# A minibinder against a thioredoxin domain-containing protein

The target was a thioredoxin domain-containing protein from the Telluria group.

Target sequence: MHTRISTRAAALLAGALLSAGAAAKDALLRPWPAGRPTPPLQLTTLDGQPWDLAALRGKVVVVNFWAAWCGPCVEELPVLGALAGRDGVAVVGVNYKEPLDSIERFAAAHPLAYPVLRDRTGDAFKRWSPGVMPATIVVDRGGRARWRTVGEIPPDDTRLRGAIDALLAEPQTHQEHNQN

Starting binder sequence: QIVEIEKPEEFIIFYDPEEDRFYYRRRGGAEIHEAPAFRRDNEYYFRIENAVYLLPEEEIRRRALQ

Co-folded model of the target and the binder:
Amino acid sequence: MHTRISTRAAALLAGALLSAGAAAKDALLRPWPAGRPTPPLQLTTLDGQPWDLAALRGKVVVVNFWAAWCGPCVEELPVLGALAGRDGVAVVGVNYKEPLDSIERFAAAHPLAYPVLRDRTGDAFKRWSPGVMPATIVVDRGGRARWRTVGEIPPDDTRLRGAIDALLAEPQTHQEHNQN
Amino acid sequence: QIVEIEKPEEFIIFYDPEEDRFYYRRRGGAEIHEAPAFRRDNEYYFRIENAVYLLPEEEIRRRALQ
Repeated sequence: MHTRISTRAAALLAGALLSAGAAAKDALLRPWPAGRPTPPLQLTTLDGQPWDLAALRGKVVVVNFWAAWCGPCVEELPVLGALAGRDGVAVVGVNYKEPLDSIERFAAAHPLAYPVLRDRTGDAFKRWSPGVMPATIVVDRGGRARWRTVGEIPPDDTRLRGAIDALLAEPQTHQEHNQN
Repeated sequence: QIVEIEKPEEFIIFYDPEEDRFYYRRRGGAEIHEAPAFRRDNEYYFRIENAVYLLPEEEIRRRALQ
């Protein structure tokens, strides 16, 4: 009895040690898929004001899909707050299908330094994310989605911040700015 | 009769319809983990590490009946 258990336990431990090395994910910063157009994002803020991504040309926009019941979404709030404080950067939180009073209770407990939009149907989430939350998309100053992440952004992340820095440094051409 | 239901870039997700349980493994890895899951508004939510995956309940049932 003891010998059998010890032999199998040793084999399992050796196997686990050999499979060690699955890296902690940095929310896997990836390019926006080539050939996929940037979806529109036209929603309403919590206080009923229209909000349109197209009106933010000239800024790097960080679009974050979240829900109050999503633990990893809550864990990354300090990272998003720090980004919202940066010059040339706008952060927007898009809430997945929650009632207004639920969102308001959450915001009272976790004040957000950026606007929150209501994705009441979940249709914006379906167009912007592969079905994973949190999802963060970085939109350049010309209004084009350039980067995406899924999962919690780590507090010591340098990849997302570096991508934002690079986009802020890109030249902005006036010919691509839609004035209509 | 465990059924593969989803293939995110990093994981393969499985469903056991007899026990109503979800599992995953990392691509390229061999270790199987249970994925805690719950239902909300006709969707299943699976916590896998630092993310939550969402699938419609009807899609999971359809795959399990194939």

All structures and effects on binding described here were inferred by computation, and none was observed experimentally.

## The binder's strands and the loop at position 33

The first mutant had methionine in place of Arg26, a binder strand residue that only grazed target Ala23 and Lys25. Its predicted binding outlook was negative, and the starting sequence remained the working design. Met26 made no lasting contact, the binder shifted, and its Glu9 stopped packing against target Arg30. The arginine may have helped to position the binder despite touching so little.

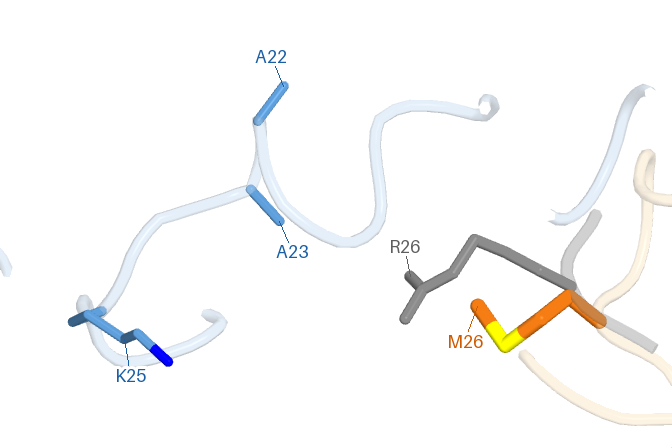
Methionine (orange) in place of binder Arg26 (gray), with target Ala22, Ala23 and Lys25 in blue. In every panel, a dashed line is a polar contact in that particular model; the description keeps to bonds found in a majority of the models.

The next mutation put valine in place of Leu54, a binder strand residue that lay against target Tyr96, Phe125 and Met133 and shared a backbone hydrogen bond with Gly131. Carrying valine, the binder formed a stronger modelled interaction than the working design, and the mutation was kept. Val54 retained all of these contacts except Met133, and in the adjusted pose binder Glu43 gained a salt bridge to target Lys97. The shorter, β-branched side chain, well suited to a strand, may have let the binder seat better.

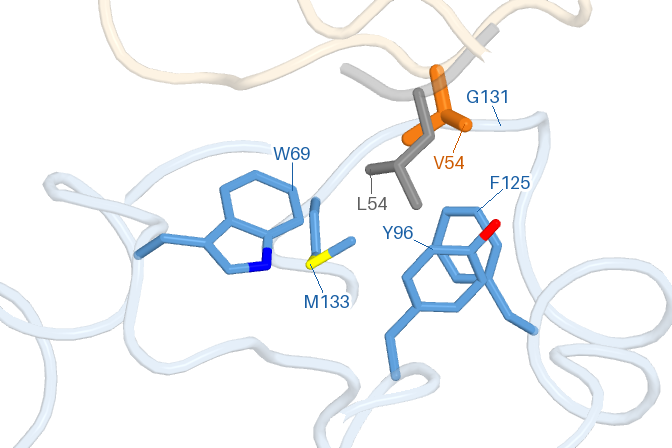
Valine in place of binder Leu54, with target Trp69, Tyr96, Phe125, Gly131 and Met133.

Leucine was then tried in place of the binder's neighbouring Tyr53, which rested on target Val132. The mutation was a large loss for predicted binding and was discarded. Leu53 merely brushed target Gly131 and Val132, and as the binder moved, its Glu9 lost a salt bridge to target Arg30. The broad aromatic ring probably covered Val132 in a way that leucine, although hydrophobic, could not.

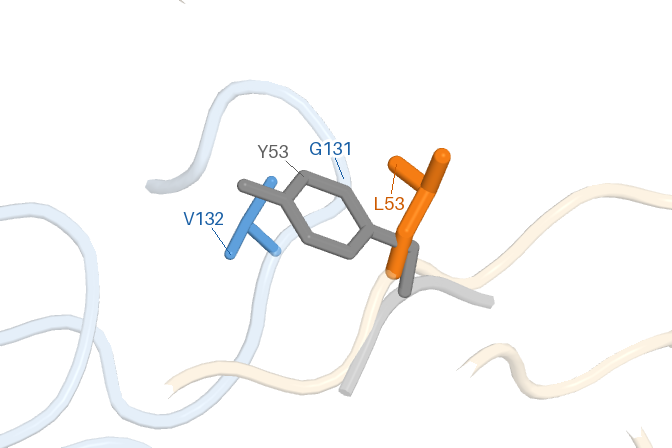
Leucine in place of binder Tyr53, with target Gly131 and Val132 and the earlier binder superimposed on the new pose.

Another mutant had tyrosine in place of His33, a binder loop residue with no stable target contact. It was predicted to hold the target about as well as the working design and was not adopted. Tyr33 likewise found no steady partner, which may explain the indifference, although the pose changed and brought binder Arg40 against target Trp69.

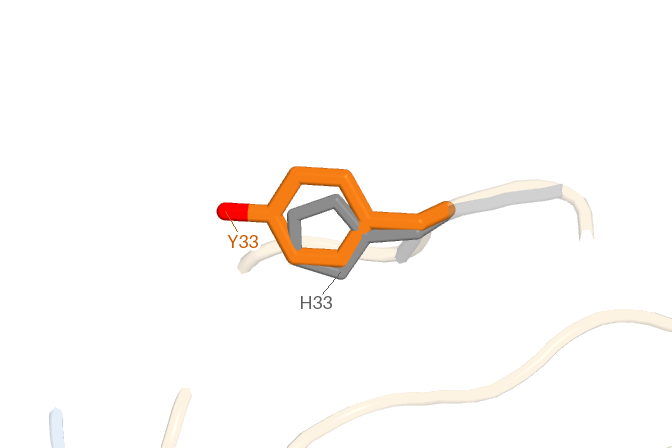
Tyrosine in place of binder His33, with the earlier binder overlaid on the new pose and no target residue near enough to show.

## The loop facing target Arg30

Three binder mutations were next made together: aspartate in place of Glu10, tyrosine in place of His33 and arginine in place of Tyr45. Glu10 had formed a salt bridge with target Arg30, His33 had lacked a steady contact, and Tyr45 had leaned on target Trp69 and Tyr96. With these built in, the target was expected to find the binder a tighter partner, and all three entered the working design.

Asp10 preserved the salt bridge, Tyr33 remained unengaged, and Arg45 packed against target Trp69 alone. In the shifted pose, binder Glu43 settled against target Tyr96, while binder Phe38 left Trp69. Since Tyr33 had made little difference by itself, the benefit plausibly involved position 10 or 45, but their contributions could not be separated.

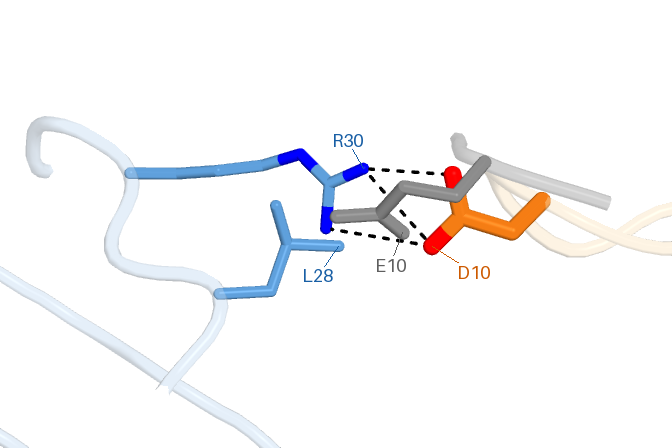
Aspartate in place of binder Glu10, with target Leu28 and Arg30.

The following mutant had tyrosine in place of binder Asp10, the salt-bridge partner of target Arg30. The computed outlook for binding was strongly negative, so aspartate stayed. Tyr10 lay against target Leu28, the salt bridge was gone and the binder had moved. Both glutamate and aspartate had paired with Arg30, suggesting that a negative charge was worth more here than added nonpolar contact.

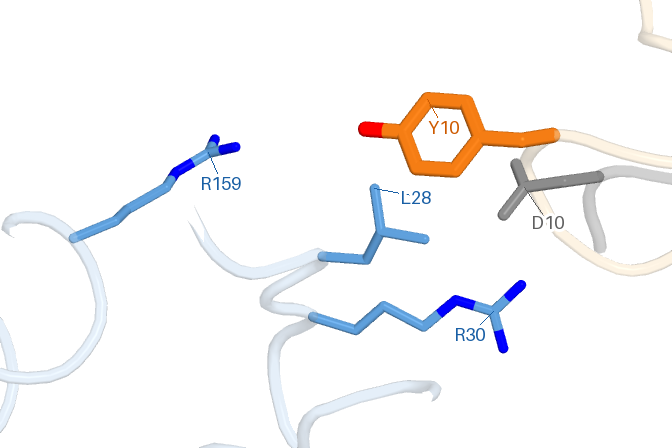
Tyrosine in place of binder Asp10, with target Leu28, Arg30 and Arg159.

Serine in place of binder Glu9 was combined with glutamate in place of binder Arg21. Glu9 had packed against target Arg30 and formed salt bridges with it and Arg148, whereas Arg21, on a strand, had no regular partner. Carrying both mutations, the binder formed a far weaker predicted interaction than the working design, and neither was kept. In the altered pose, Ser9 scarcely reached Arg30 and Glu21 made no steady contact. Loss of the charge pairing at position 9 was the likeliest cause, though the charge reversal at position 21 could have contributed.

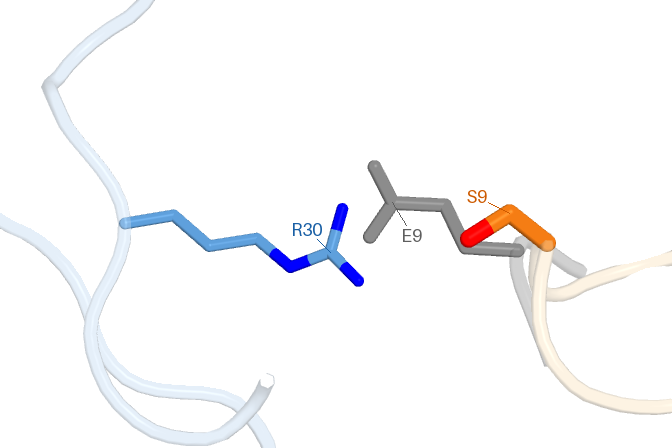
Serine in place of binder Glu9, with target Arg30 and the earlier binder superimposed on the new pose.

## The margins of the interface and target Trp69

Valine was introduced in place of Ile60, which sat in the binder's helix without a persistent target contact. The mutation was a gain for computed binding and was carried forward. Val60 did not engage the target either, but the pose shifted and binder Val52 came to rest on target Cys70. Any benefit was presumably indirect, perhaps arising from altered packing within the binder.

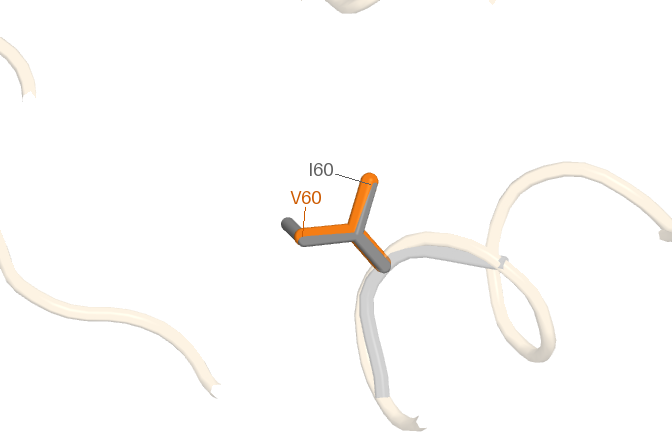
Valine in place of binder Ile60, with the earlier binder overlaid on the new pose and no target residue within range.

The next mutant combined threonine in place of Pro8, in a binder loop, with tyrosine in place of Phe11, on the adjoining strand. Neither original residue had touched the target consistently. The binder bearing this pair was predicted to stick to the target better than the working design, which it replaced. The pose moved, but neither new residue made a steady contact, so the contacts did not explain the gain or assign it to either mutation.

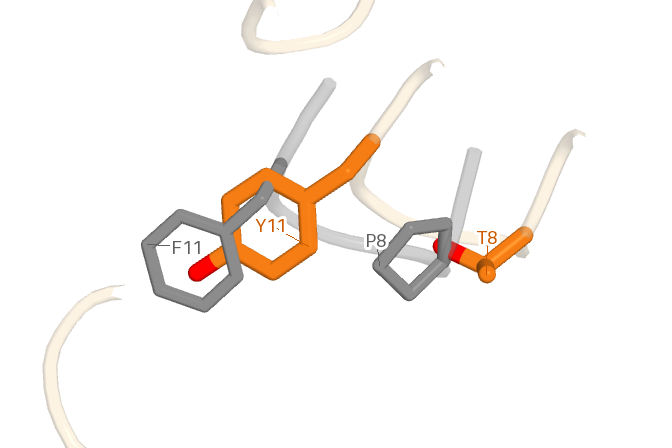
Threonine in place of binder Pro8 and tyrosine in place of binder Phe11, with no target residue close enough to appear.

Glutamine was then put in place of Glu49, a binder loop residue lacking a stable partner. With this mutation, the target was expected to find the binder an essentially unchanged partner, and glutamate was retained. Gln49 only skimmed target Asp26, so the charge at this position appeared to matter little.

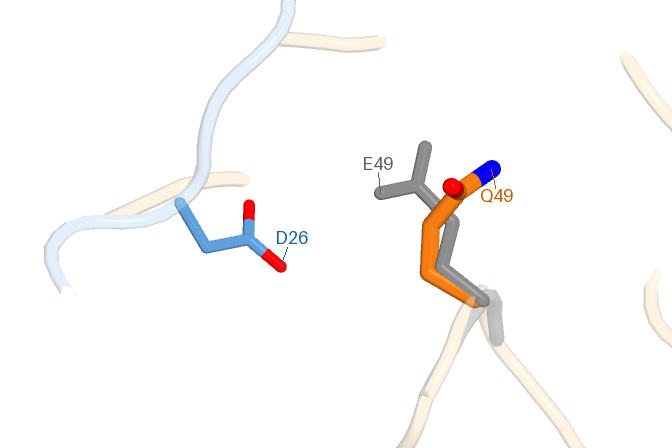
Glutamine in place of binder Glu49, with target Asp26.

Serine in place of binder Arg45 was tested alongside lysine in place of binder Arg63. Arg45 had rested on target Trp69, while Arg63, in the helix, had made no lasting contact. The predicted binding outlook was neutral, and the working design stood. Ser45 still touched Trp69 and Lys63 remained unengaged. Binder Arg40 also met Trp69, while binder Val54 parted from target Phe125. These changes may have offset one another, and a long, charged side chain did not seem essential at position 45.

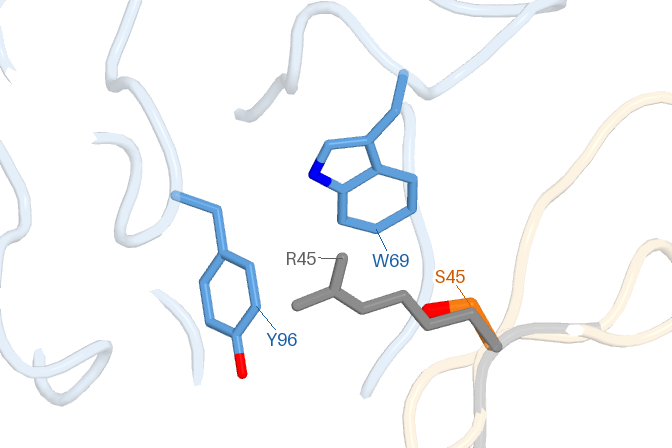
Serine in place of binder Arg45, with target Trp69 and Tyr96.

## The target's amino-terminal segment, its loops and the binder's periphery

A further mutant had glutamate in place of Ile32, a binder loop residue in glancing contact with target Ala10. Carrying it, the binder formed a much weaker modelled interaction than the working design, and isoleucine was kept. Glu32 had nevertheless gained a salt bridge to target Arg8 and packed against Leu12. Binder Val54 lost target Phe125, but that had also happened in the preceding mutant without evident cost. Placing a charge beside this largely nonpolar stretch of the target may have cost more in lost hydration than the salt bridge repaid.

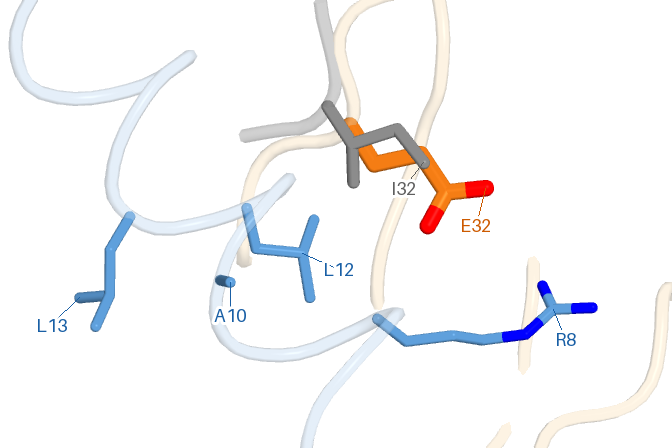
Glutamate in place of binder Ile32, with target Arg8, Ala10, Leu12 and Leu13.

Tyrosine was next tried in place of Ala51, a binder strand residue that lightly touched target Pro72, Val132, Met133, Pro134 and Gly151. The mutation was a large loss for predicted binding and was set aside. Tyr51 pressed against target Val132, Val150 and Gly151, but the binder shifted and its Val52 lost target Cys70. The ring was probably too bulky for a position where the two chains approached closely.

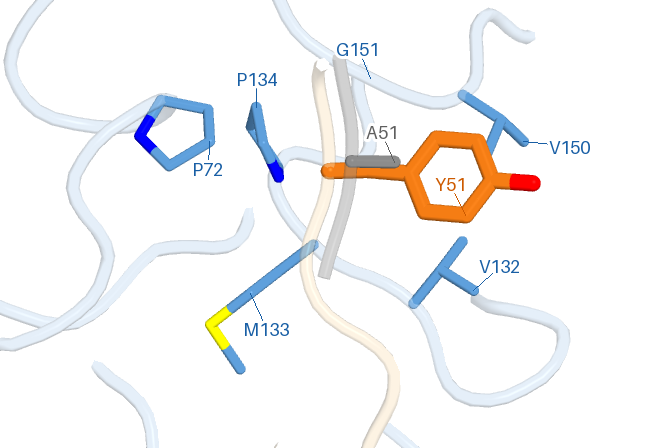
Tyrosine in place of binder Ala51, with target Pro72, Val132, Met133, Pro134, Val150 and Gly151.

Alanine was put in place of Glu6, on the binder's first strand, where there had been no steady target contact. This mutant was computed to hold the target about as well as the working design and was not taken forward. Ala6 was equally unengaged, consistent with a position outside the interface.

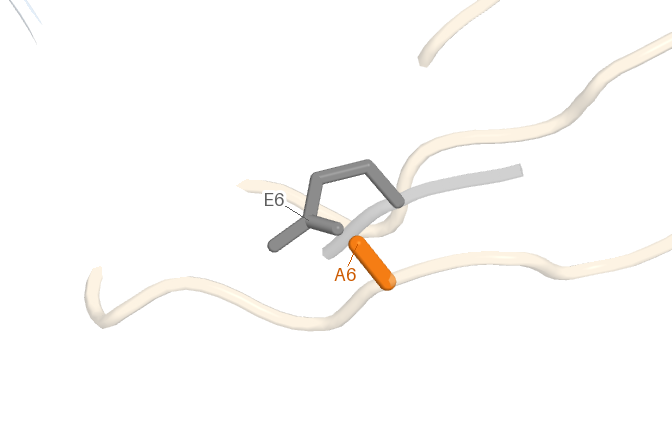
Alanine in place of binder Glu6, with no target residue near enough to show.

Alanine was also tested in place of Leu65, a loop residue near the binder's carboxyl terminus with no persistent target contact. The target was expected to find this binder much the same partner, and leucine stayed. Ala65 formed no stable contact either, suggesting that the interface depended little on this side chain.

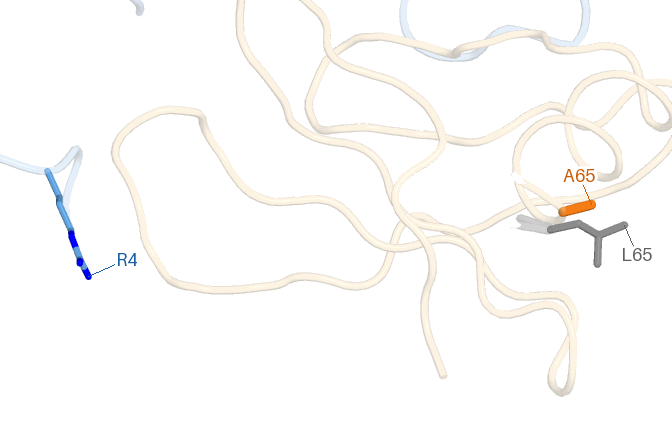
Alanine in place of binder Leu65, with target Arg4.

## The interface as a whole

The best design carried Thr8, Asp10, Tyr11, Tyr33, Arg45, Val54 and Val60. It was predicted to bind far better than the starting design, and its interface was modelled with confidence.

Final binder sequence: QIVEIEKTEDYIIFYDPEEDRFYYRRRGGAEIYEAPAFRRDNEYRFRIENAVYVLPEEEVRRRALQ

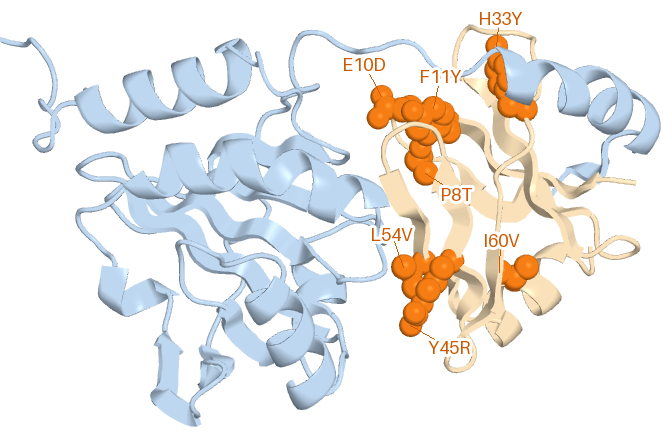
The final complex, with the target in pale blue, the binder in pale orange and the side chains that differ from the start as orange spheres.

The predictions favored a binder whose Asn50, Val52 and Val54 made backbone hydrogen bonds to target Glu152, Met133 and Gly131, respectively. Along this segment they preferred a small residue at position 51, an aromatic ring at 53 over target Val132, and valine rather than leucine at 54 against target Tyr96 and Phe125. They also favored acidic residues at binder positions 9 and 10, facing target Arg148 and Arg30, although position 9 was never changed alone.

Around these anchors, binder Phe38, Arg45 and Val52 covered target Trp69, binder Arg47 met target Pro72, and binder Glu43 engaged target Tyr96 and Lys97. In the final model, binder Glu31 and Tyr33 also lay against target Leu13 and Leu17. Binder positions 6, 45, 49, 63 and 65 tolerated the substitutions tried. The predictions argued against removing the acidic pair, adding bulk at 51, losing the ring at 53, or placing glutamate at 32 or methionine at 26, even where the new side chain made contacts of its own.